Target, a YqcC-like domain-containing protein from Ferrimonas balearica: MPHSAPISVTLDAIEHAMKVAGLWQTVPPSPEALASSQPFCCDTLTFEQWCQWILLPRLRALLDAGMPLPGNAAMAPMGEEMWRGRPECEPVLEQLRLLDNQLSGTPE

Starting design, a 78-residue minibinder: PKSKEEVAIELLELLALHSHWGKFFPGYAKWVIDVMIQYLPEEERERIRRKVENMSDEEIEEAVKEVLEELKEYLKSQ

Backbone model:
């Protein structure tokens, strides 16, 4: 449990930064996009939609249930590519880099 | 109200449905299996670990569904 509280703070910071950057939507994607039988999120959701509607809720649910979180996270590189040239998104990228590090574990 | 195990199984079912997480979490399907087997007896955990150890990422994604069904059967029999 030693890392769950810092991670939840980072998830909240991602949400806040996404709202400030104009990436947060109030209308959800279609049920078909969210429950796609295809394994690829990139075909049905934008990266910011995946963050908002899949990633954040799922990580929060795992934390709330006391379950392990996935490791080897590499989400920030996608954001760097998709949001290139949008300085308003830099605070989101900062939090995604932190989340990637938190989920991947720090070197011992 | 649902038990902690019931909530965990429901979350694992959702994780098994969203294999696209693997683009952002290399080894994601293996991780899902590693979480699921914690609810199984030690001998079964080791059997599944050995089986999955040599699988490709695509084979592991298929194995997730099989292990989920094994877990559901085990918990039902308890």
């Amino acid at each position: 449990m030693p890392h769950s509280a810092p991670i939840s703070v980072t998830l909240d910071a991602i949400e806040h930064a996404m709202k400030v950057a104009g990436l947060w939507q109030t209308v959800p994607p279609s049920p078909e996009a969210l429950a796609s039988s295809q394994p690829f999120c990139c075909d049905t959701l934008t990266f910011e939609q995946w963050c908002q509607w899949i990633l954040l809720p799922r990580l929060r649910a795992l934390l709330d249930a006391g379950m392990p979180l996935p490791g080897n996270a590499a989400m920030a590189p996608m954001g760097e590519e998709m949001w290139r040239g949008r300085p308003e998104c830099e605070p989101v990228l900062e939090q995604l880099r932190l989340l990637d590090n938190q989920l991947s574990g720090t070197p011992e | 109200p649902k038990s902690k195990e019931e909530v965990a199984i429901e979350l694992l079912e959702l994780l098994a449905l969203h294999s696209h997480w693997g683009k952002f979490f290399p080894g994601y399907a293996k991780w899902v299996i590693d979480v699921m087997i914690q609810y199984l007896p030690e001998e079964e955990r080791e059997r599944i670990r050995r089986k999955v150890e040599n699988m490709s990422d695509e084979e592991i994604e298929e194995a997730v569904k099989e292990v989920l069904e094994e877990l559901k059967e085990y918990l039902k029999s308890q």

The site is a largely hydrophobic surface formed by target helices carrying F47, W50, I54, L55, R58, L62, M75 and M78, and by the target loop from M67 to A74. The binder covers it with its first three helices and their connecting loops. All structures and binding effects here are computed predictions, not experimental measurements.

## Step 1: L14M, H20F

Binder L14 lies against target R58, and binder H20 against target W50. With both replaced, predicted binding is essentially unchanged, so the starting design remains the incumbent, the best design so far. M14 keeps the R58 contact, while F20 reaches target P39 as well as W50, to no evident net benefit.

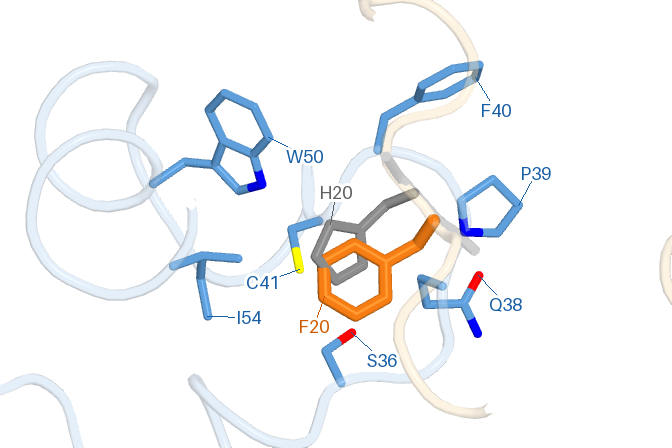
H20F near target P39 and W50, with the old side chain gray, the new one orange and target residues blue. Only one of the repeated predictions is pictured each time, with dashes for its possible hydrogen bonds; a bond that most other predictions lack is treated as absent in the text.

## Step 2: L14M, L15A, F25W, P26I

Binder L14 and L15 meet target R58, with L15 also on L62. In the binder loop, F25 sits among target L55, P70, A73, M75 and L103, and P26 touches target N72. The variant ranks far lower and has no reliable pose. Tryptophan may crowd the F25 pocket, or alanine may leave a gap, but neither is tested alone.

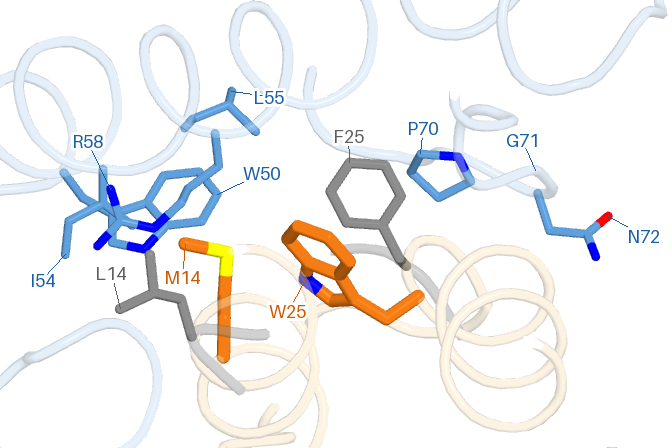
F25W and L14M near target L55, R58 and P70.

## Step 3: L11F, S19L, K23V, P26T

Binder L11 contacts target A61, L62 and M67; S19 touches target P39, P26 touches target N72, and K23 has no stable partner. Predicted binding is sharply reduced, and the binder cannot be placed with confidence. One possibility is that phenylalanine is too bulky for position 11.

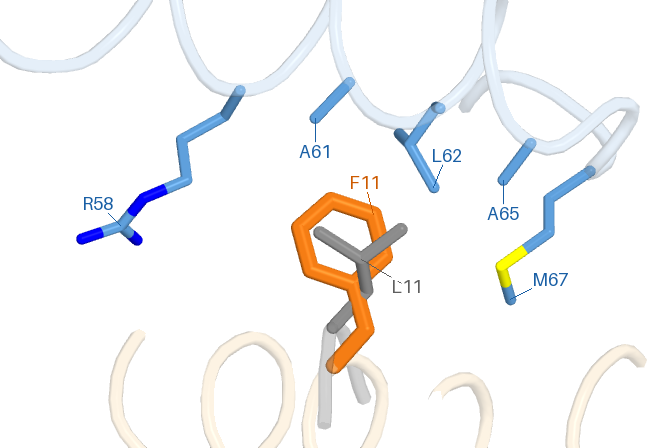
L11F near target A61, L62 and M67.

## Step 4: A8I, L15Q, W21F, V35L

Binder A8 touches target M67, L15 target R58 and L62, and V35 target P68. Binder W21 nestles among target W50, I54, L55 and R58. Predicted binding is about unchanged, and the incumbent stays.

The pose shifts. I8 and Q15 make no lasting contact, L35 keeps P68, and F21 trades I54 and R58 for target L59. Binder E10 and L14 replace L11 and L12 on M67, and binder L17 reaches R58. This repacking may offset the losses.

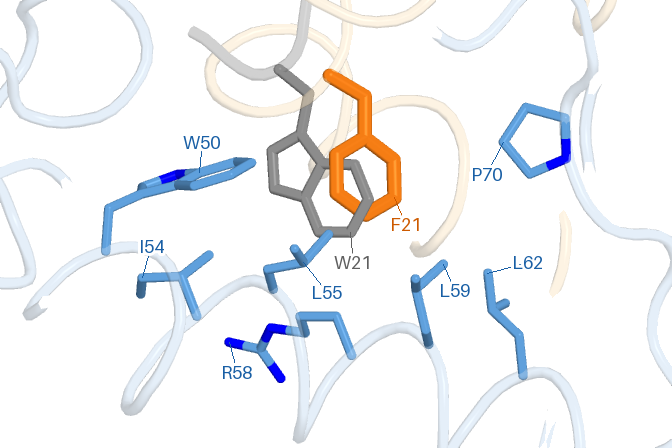
W21F near target W50, L55 and L59.

## Step 5: H20M

Binder H20, in helix 2, rests on target W50. This single substitution ranks higher and gives the new incumbent. M20 keeps the W50 contact, and the gain comes even though binder H18 loses its hydrogen bond to target R58. A flexible, nonpolar methionine probably fits the indole better than polar histidine and costs less to bury.

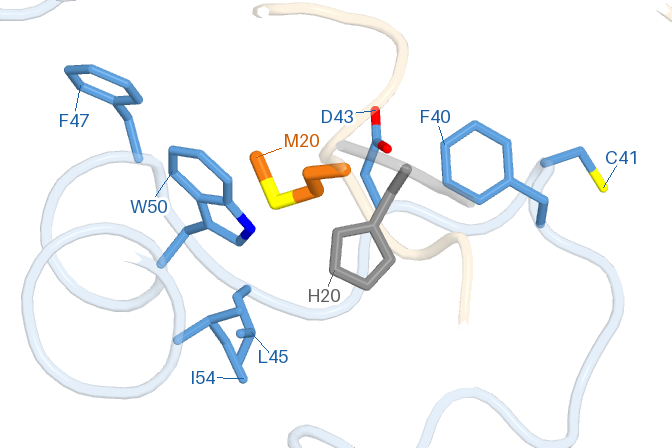
H20M near target C41, L45 and W50.

## Step 6: L14D, W31Y

Binder L14 lies on target R58. Binder W31 covers target P68, L69 and P70 and hydrogen-bonds to the L69 backbone. Predicted binding is reduced, and the pair is dropped. D14 forms a salt bridge with R58, and Y31 covers the same loop, bonding to the P68 backbone instead. The contacts alone do not explain the loss.

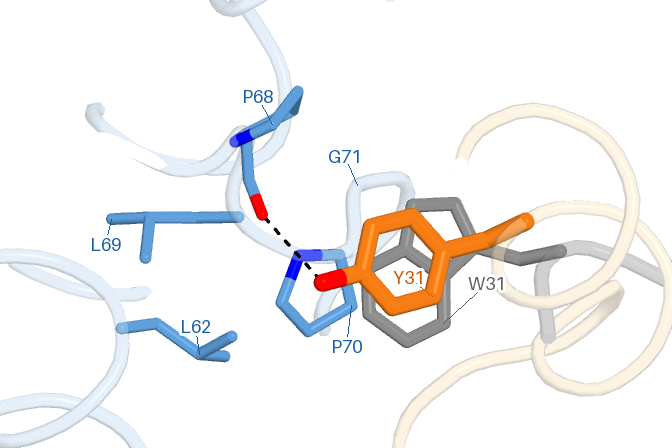
W31Y near target P68, L69 and P70.

## Step 7: L14D, W21F

Binder L14 again starts on target R58, while W21 contacts target W50, I54, L55, R58 and L59. The design ranks lower. D14 makes its salt bridge and F21 loses L59; binder H18 regains its bond to R58, and binder Y28 settles on target P70.

L14D is common to this step and the previous one, which makes it a suspect. Aspartate favors helices less than leucine, and a salt bridge may not repay the cost of desolvating it.

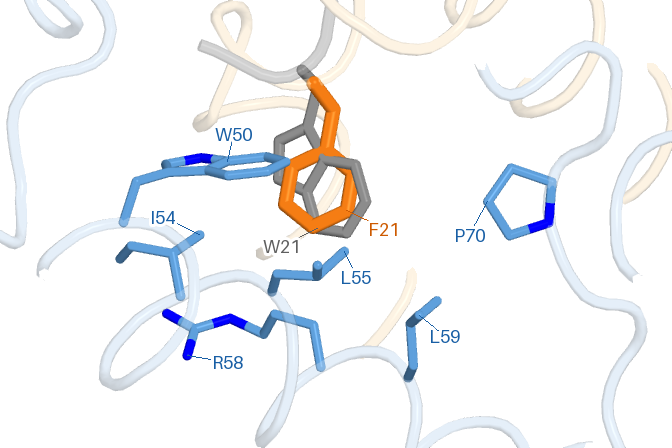
W21F near target W50, I54, L55 and R58.

## Step 8: V7D, A8E, L17V, Y39Q

Binder A8 contacts target M67, while V7, L17 and Y39 only graze target A65, S36 and M67, respectively. A large reduction in predicted binding follows. E8 stays on M67, and the other replacements lose touch. New acidic groups beside a hydrophobic patch may be costly.

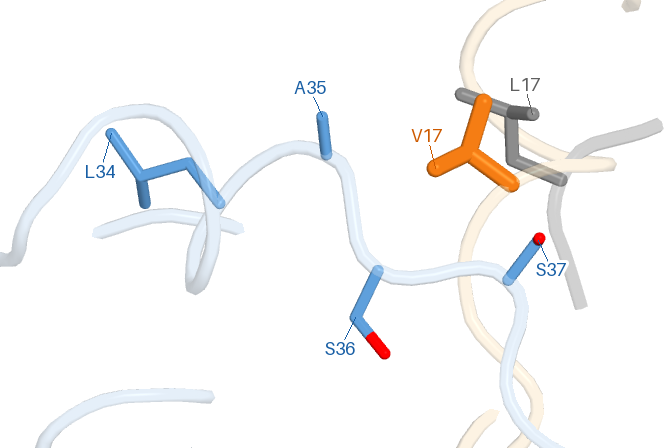
L17V near target A35 and S36.

## Step 9: K23R, Y28F, V35I, Y39W

Binder K23 has no regular partner, Y28 and Y39 brush target P70 and M67, respectively, and V35 rests on target P68. This combination ranks far below the incumbent. R23 skims target F40, C42 and M78, F28 sits on P70, I35 keeps P68, and W39 loses contact. These modest changes do not account for the drop.

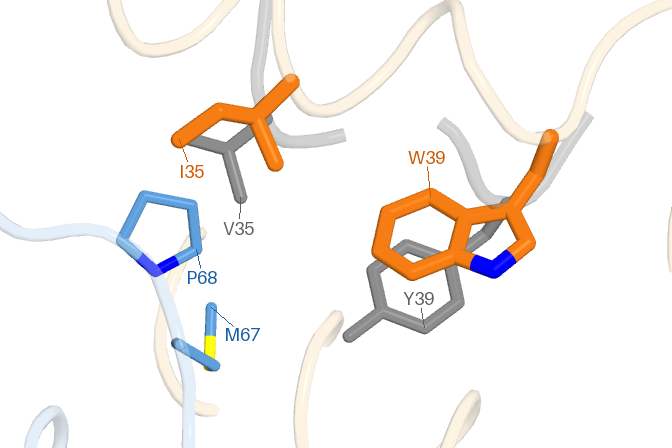
V35I and Y39W near target M67 and P68.

## Step 10: L11I, Y28F

Binder L11 lies against target A61, L62 and M67, and Y28 is at the edge of target P70. Predicted binding is improved, and both substitutions enter the incumbent. I11 retains its partners, F28 makes fuller contact with P70, and binder W31 now reaches L62. Removing the hydroxyl may let the ring sit closer to the proline, although the pair shares the credit.

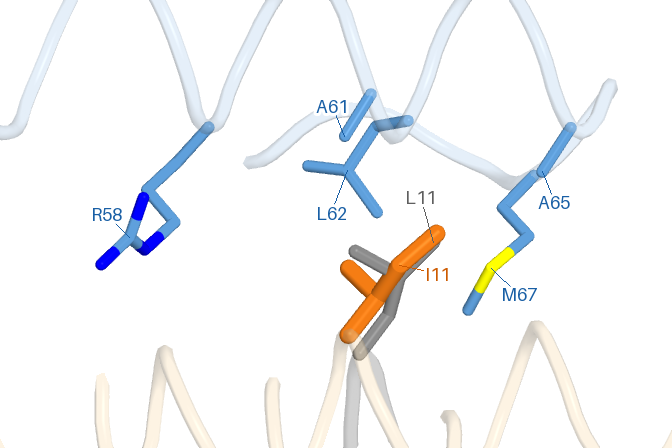
L11I near target A61, L62 and M67.

## Step 11: H18F, E61F

Binder H18, in a loop, now touches target I54; binder E61, in helix 5, makes no persistent contact. The result ranks far lower, with no dependable pose. Phenylalanine may fit the loop poorly, or replacing a charge on helix 5 may disturb the binder itself.

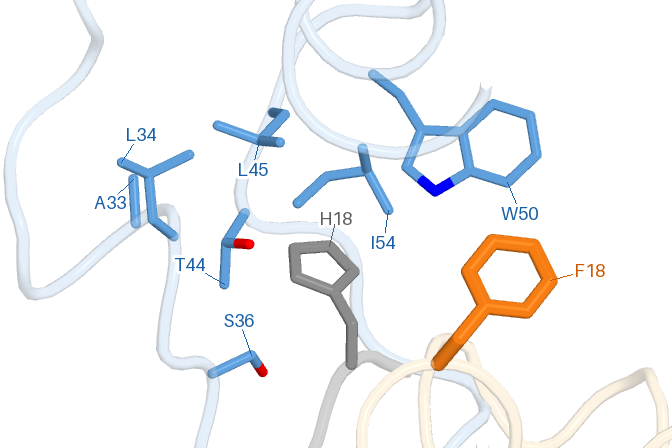
H18F overlaid on the earlier design's pose, near target L34, W50 and I54.

## Step 12: M20V, F24I, F25L, A29L

Binder M20 touches target L45 and W50, and A29 has no partner. Binder F24 lies among target F47, W50, M75 and M78, with a backbone hydrogen bond to A74; F25 fills the neighboring pocket around target L55 and P70. Predicted binding is greatly reduced, and placement becomes uncertain. Smaller aliphatic side chains probably underfill this central region.

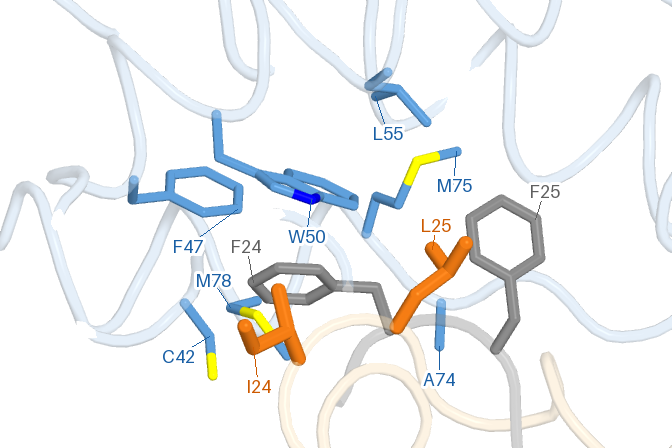
F24I and F25L near target F47, W50, L55 and M75.

## Step 13: V7A, L17I, F24L, E61F

Binder V7 brushes target A65, L17 brushes target A35 and S36, F24 occupies the pocket at target F47 and W50, and E61 has no partner. The variant ranks much lower. A7 and F61 make no lasting contact, I17 grazes target A35 and S37, and L24 keeps all of phenylalanine's partners. Leucine may fill the space less well, but E61F, shared with step 11, could also be responsible.

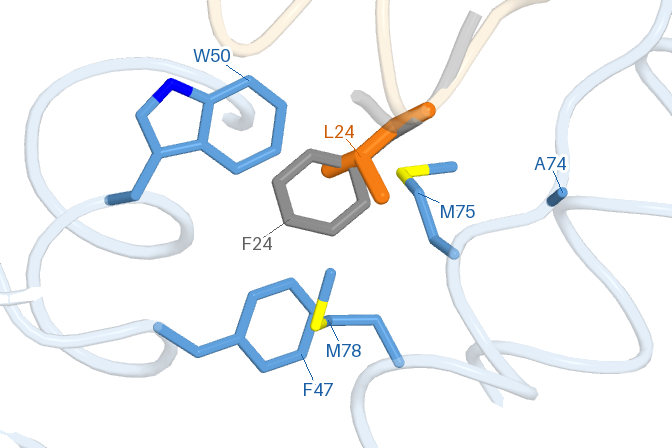
F24L near target F47, W50, M75 and M78.

## Step 14: A16I, L17M, F25L, F28T

Binder A16 has no stable contact, and L17 skims target A35 and S36. Binder F25 and F28 both meet target P70, with F25 also reaching W50, L55, A73, M75 and L103. Predicted binding is strongly reduced, and no trustworthy pose emerges. Losing both rings around the proline is a plausible cause.

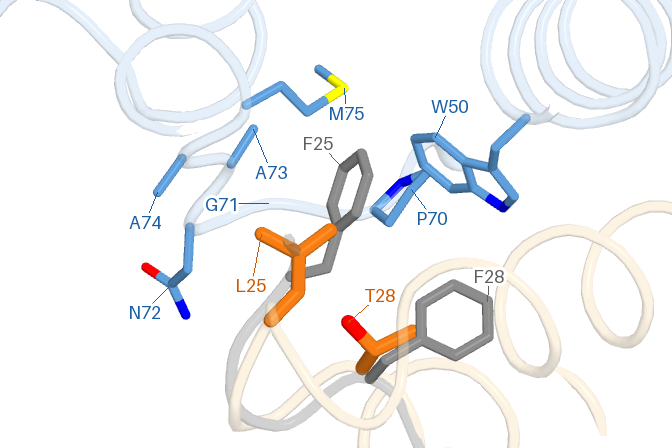
F25L and F28T overlaid on the earlier design's pose, near target P70, A73 and M75.

## Step 15: L12I, L14H

In helix 1, binder L12 contacts target M67 and L14 target R58. The pair ranks lower. Both contacts survive, so the reason is unclear; isoleucine and histidine each favor helices less than leucine, which may contribute.

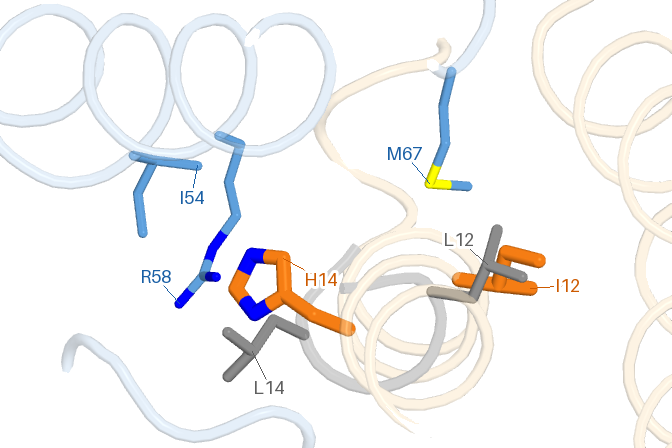
L14H and L12I near target R58 and M67.

## Step 16: P26G, W31Y, V32L, E46R

Binder P26 touches target N72. Binder W31 contacts target L62 and P68 through P70, bonding to the L69 backbone, while V32 and E46 have no steady partners. Predicted binding is improved, and all four substitutions carry forward.

The G26 backbone forms hydrogen bonds with N72, including to its backbone. Unlike proline, glycine has a backbone NH and turns freely, which may permit this pairing. Y31 gives up L62 and bonds to the P68 backbone; L32 and R46 remain off the interface. No substitution is isolated, but tyrosine's presence here strengthens the suspicion of L14D in step 6.

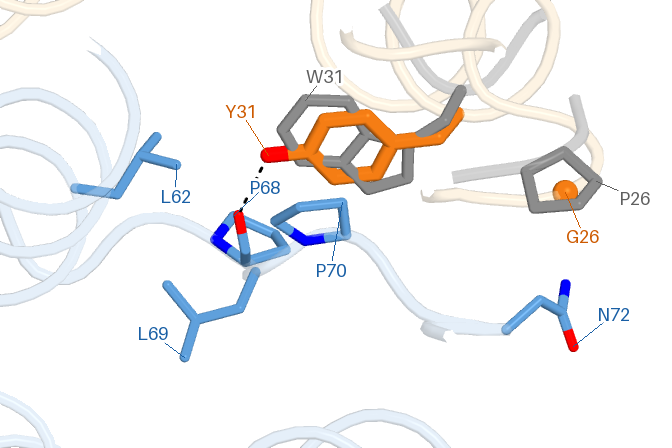
W31Y and P26G near target P68, P70 and N72.

## Step 17: M20G, F24G

Binder M20 lies on target C41 and W50, and F24 among target F47, W50, M75 and M78. The design ranks far lower and lacks a credible pose. The glycines strip away the side chains around W50 and probably loosen helix 2 as well.

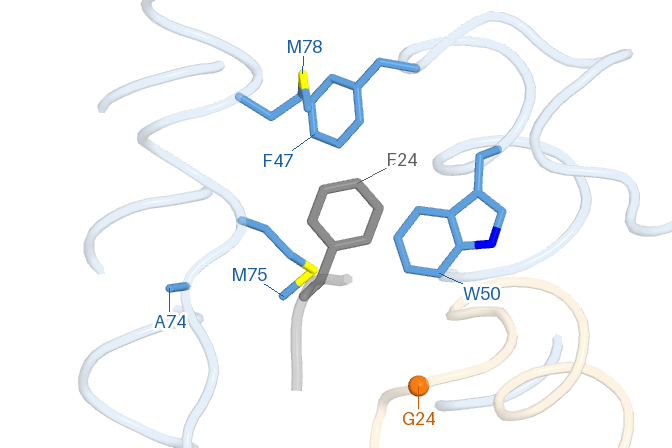
F24G overlaid on the earlier design's pose, near target F47, W50 and M78.

## Step 18: L17Y, F28K

Binder L17 lightly touches target A35 and S36, and F28 rests on target P70. Predicted binding is markedly reduced, with no well-defined pose. Lysine may be a poor partner for the proline, or tyrosine too large at position 17.

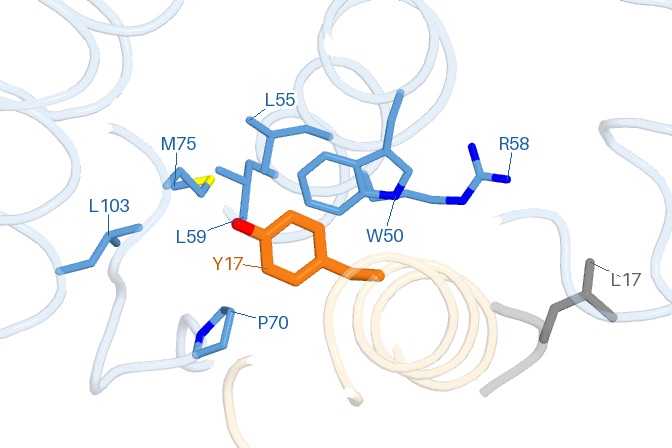
L17Y overlaid on the earlier design's pose, with target W50, R58 and P70.

## The final design

The best design comes from step 16 and carries L11I, H20M, P26G, Y28F, W31Y, V32L and E46R. It ranks far higher than the start, with a confidently predicted interface.

Final sequence: PKSKEEVAIEILELLALHSMWGKFFGGFAKYLIDVMIQYLPEEERRRIRRKVENMSDEEIEEAVKEVLEELKEYLKSQ

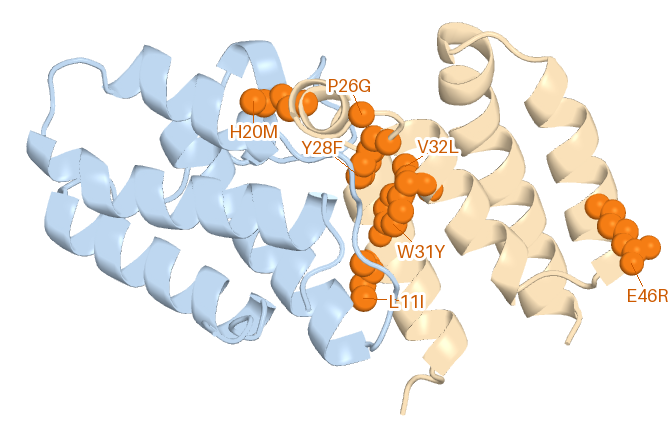
The whole final complex, with the target pale blue, the binder pale orange and side chains that differ from the start as orange spheres.

## What the target wants

The predictions favor a hydrophobic center: binder M20 and W21 on target W50, with F24 and F25 filling the pockets around target M75. Methionine at 20 is the only improvement shown in isolation. Every variant replacing F24 or F25 ranks far lower, though always alongside other substitutions.

Along the target loop, the models favor binder F28 on P70, Y31 and V35 on P68, and a glycine at 26 whose backbone pairs with N72. On binder helix 1, they favor aliphatic side chains at 8, 11, 12, 14 and 15, covering target R58, L62 and M67.

The predictions argue against shrinking the central side chains, introducing charge beside target M67 or P70, and exchanging binder L14 for aspartate to gain a salt bridge with R58. Since these changes come in combinations, each warning is an inference.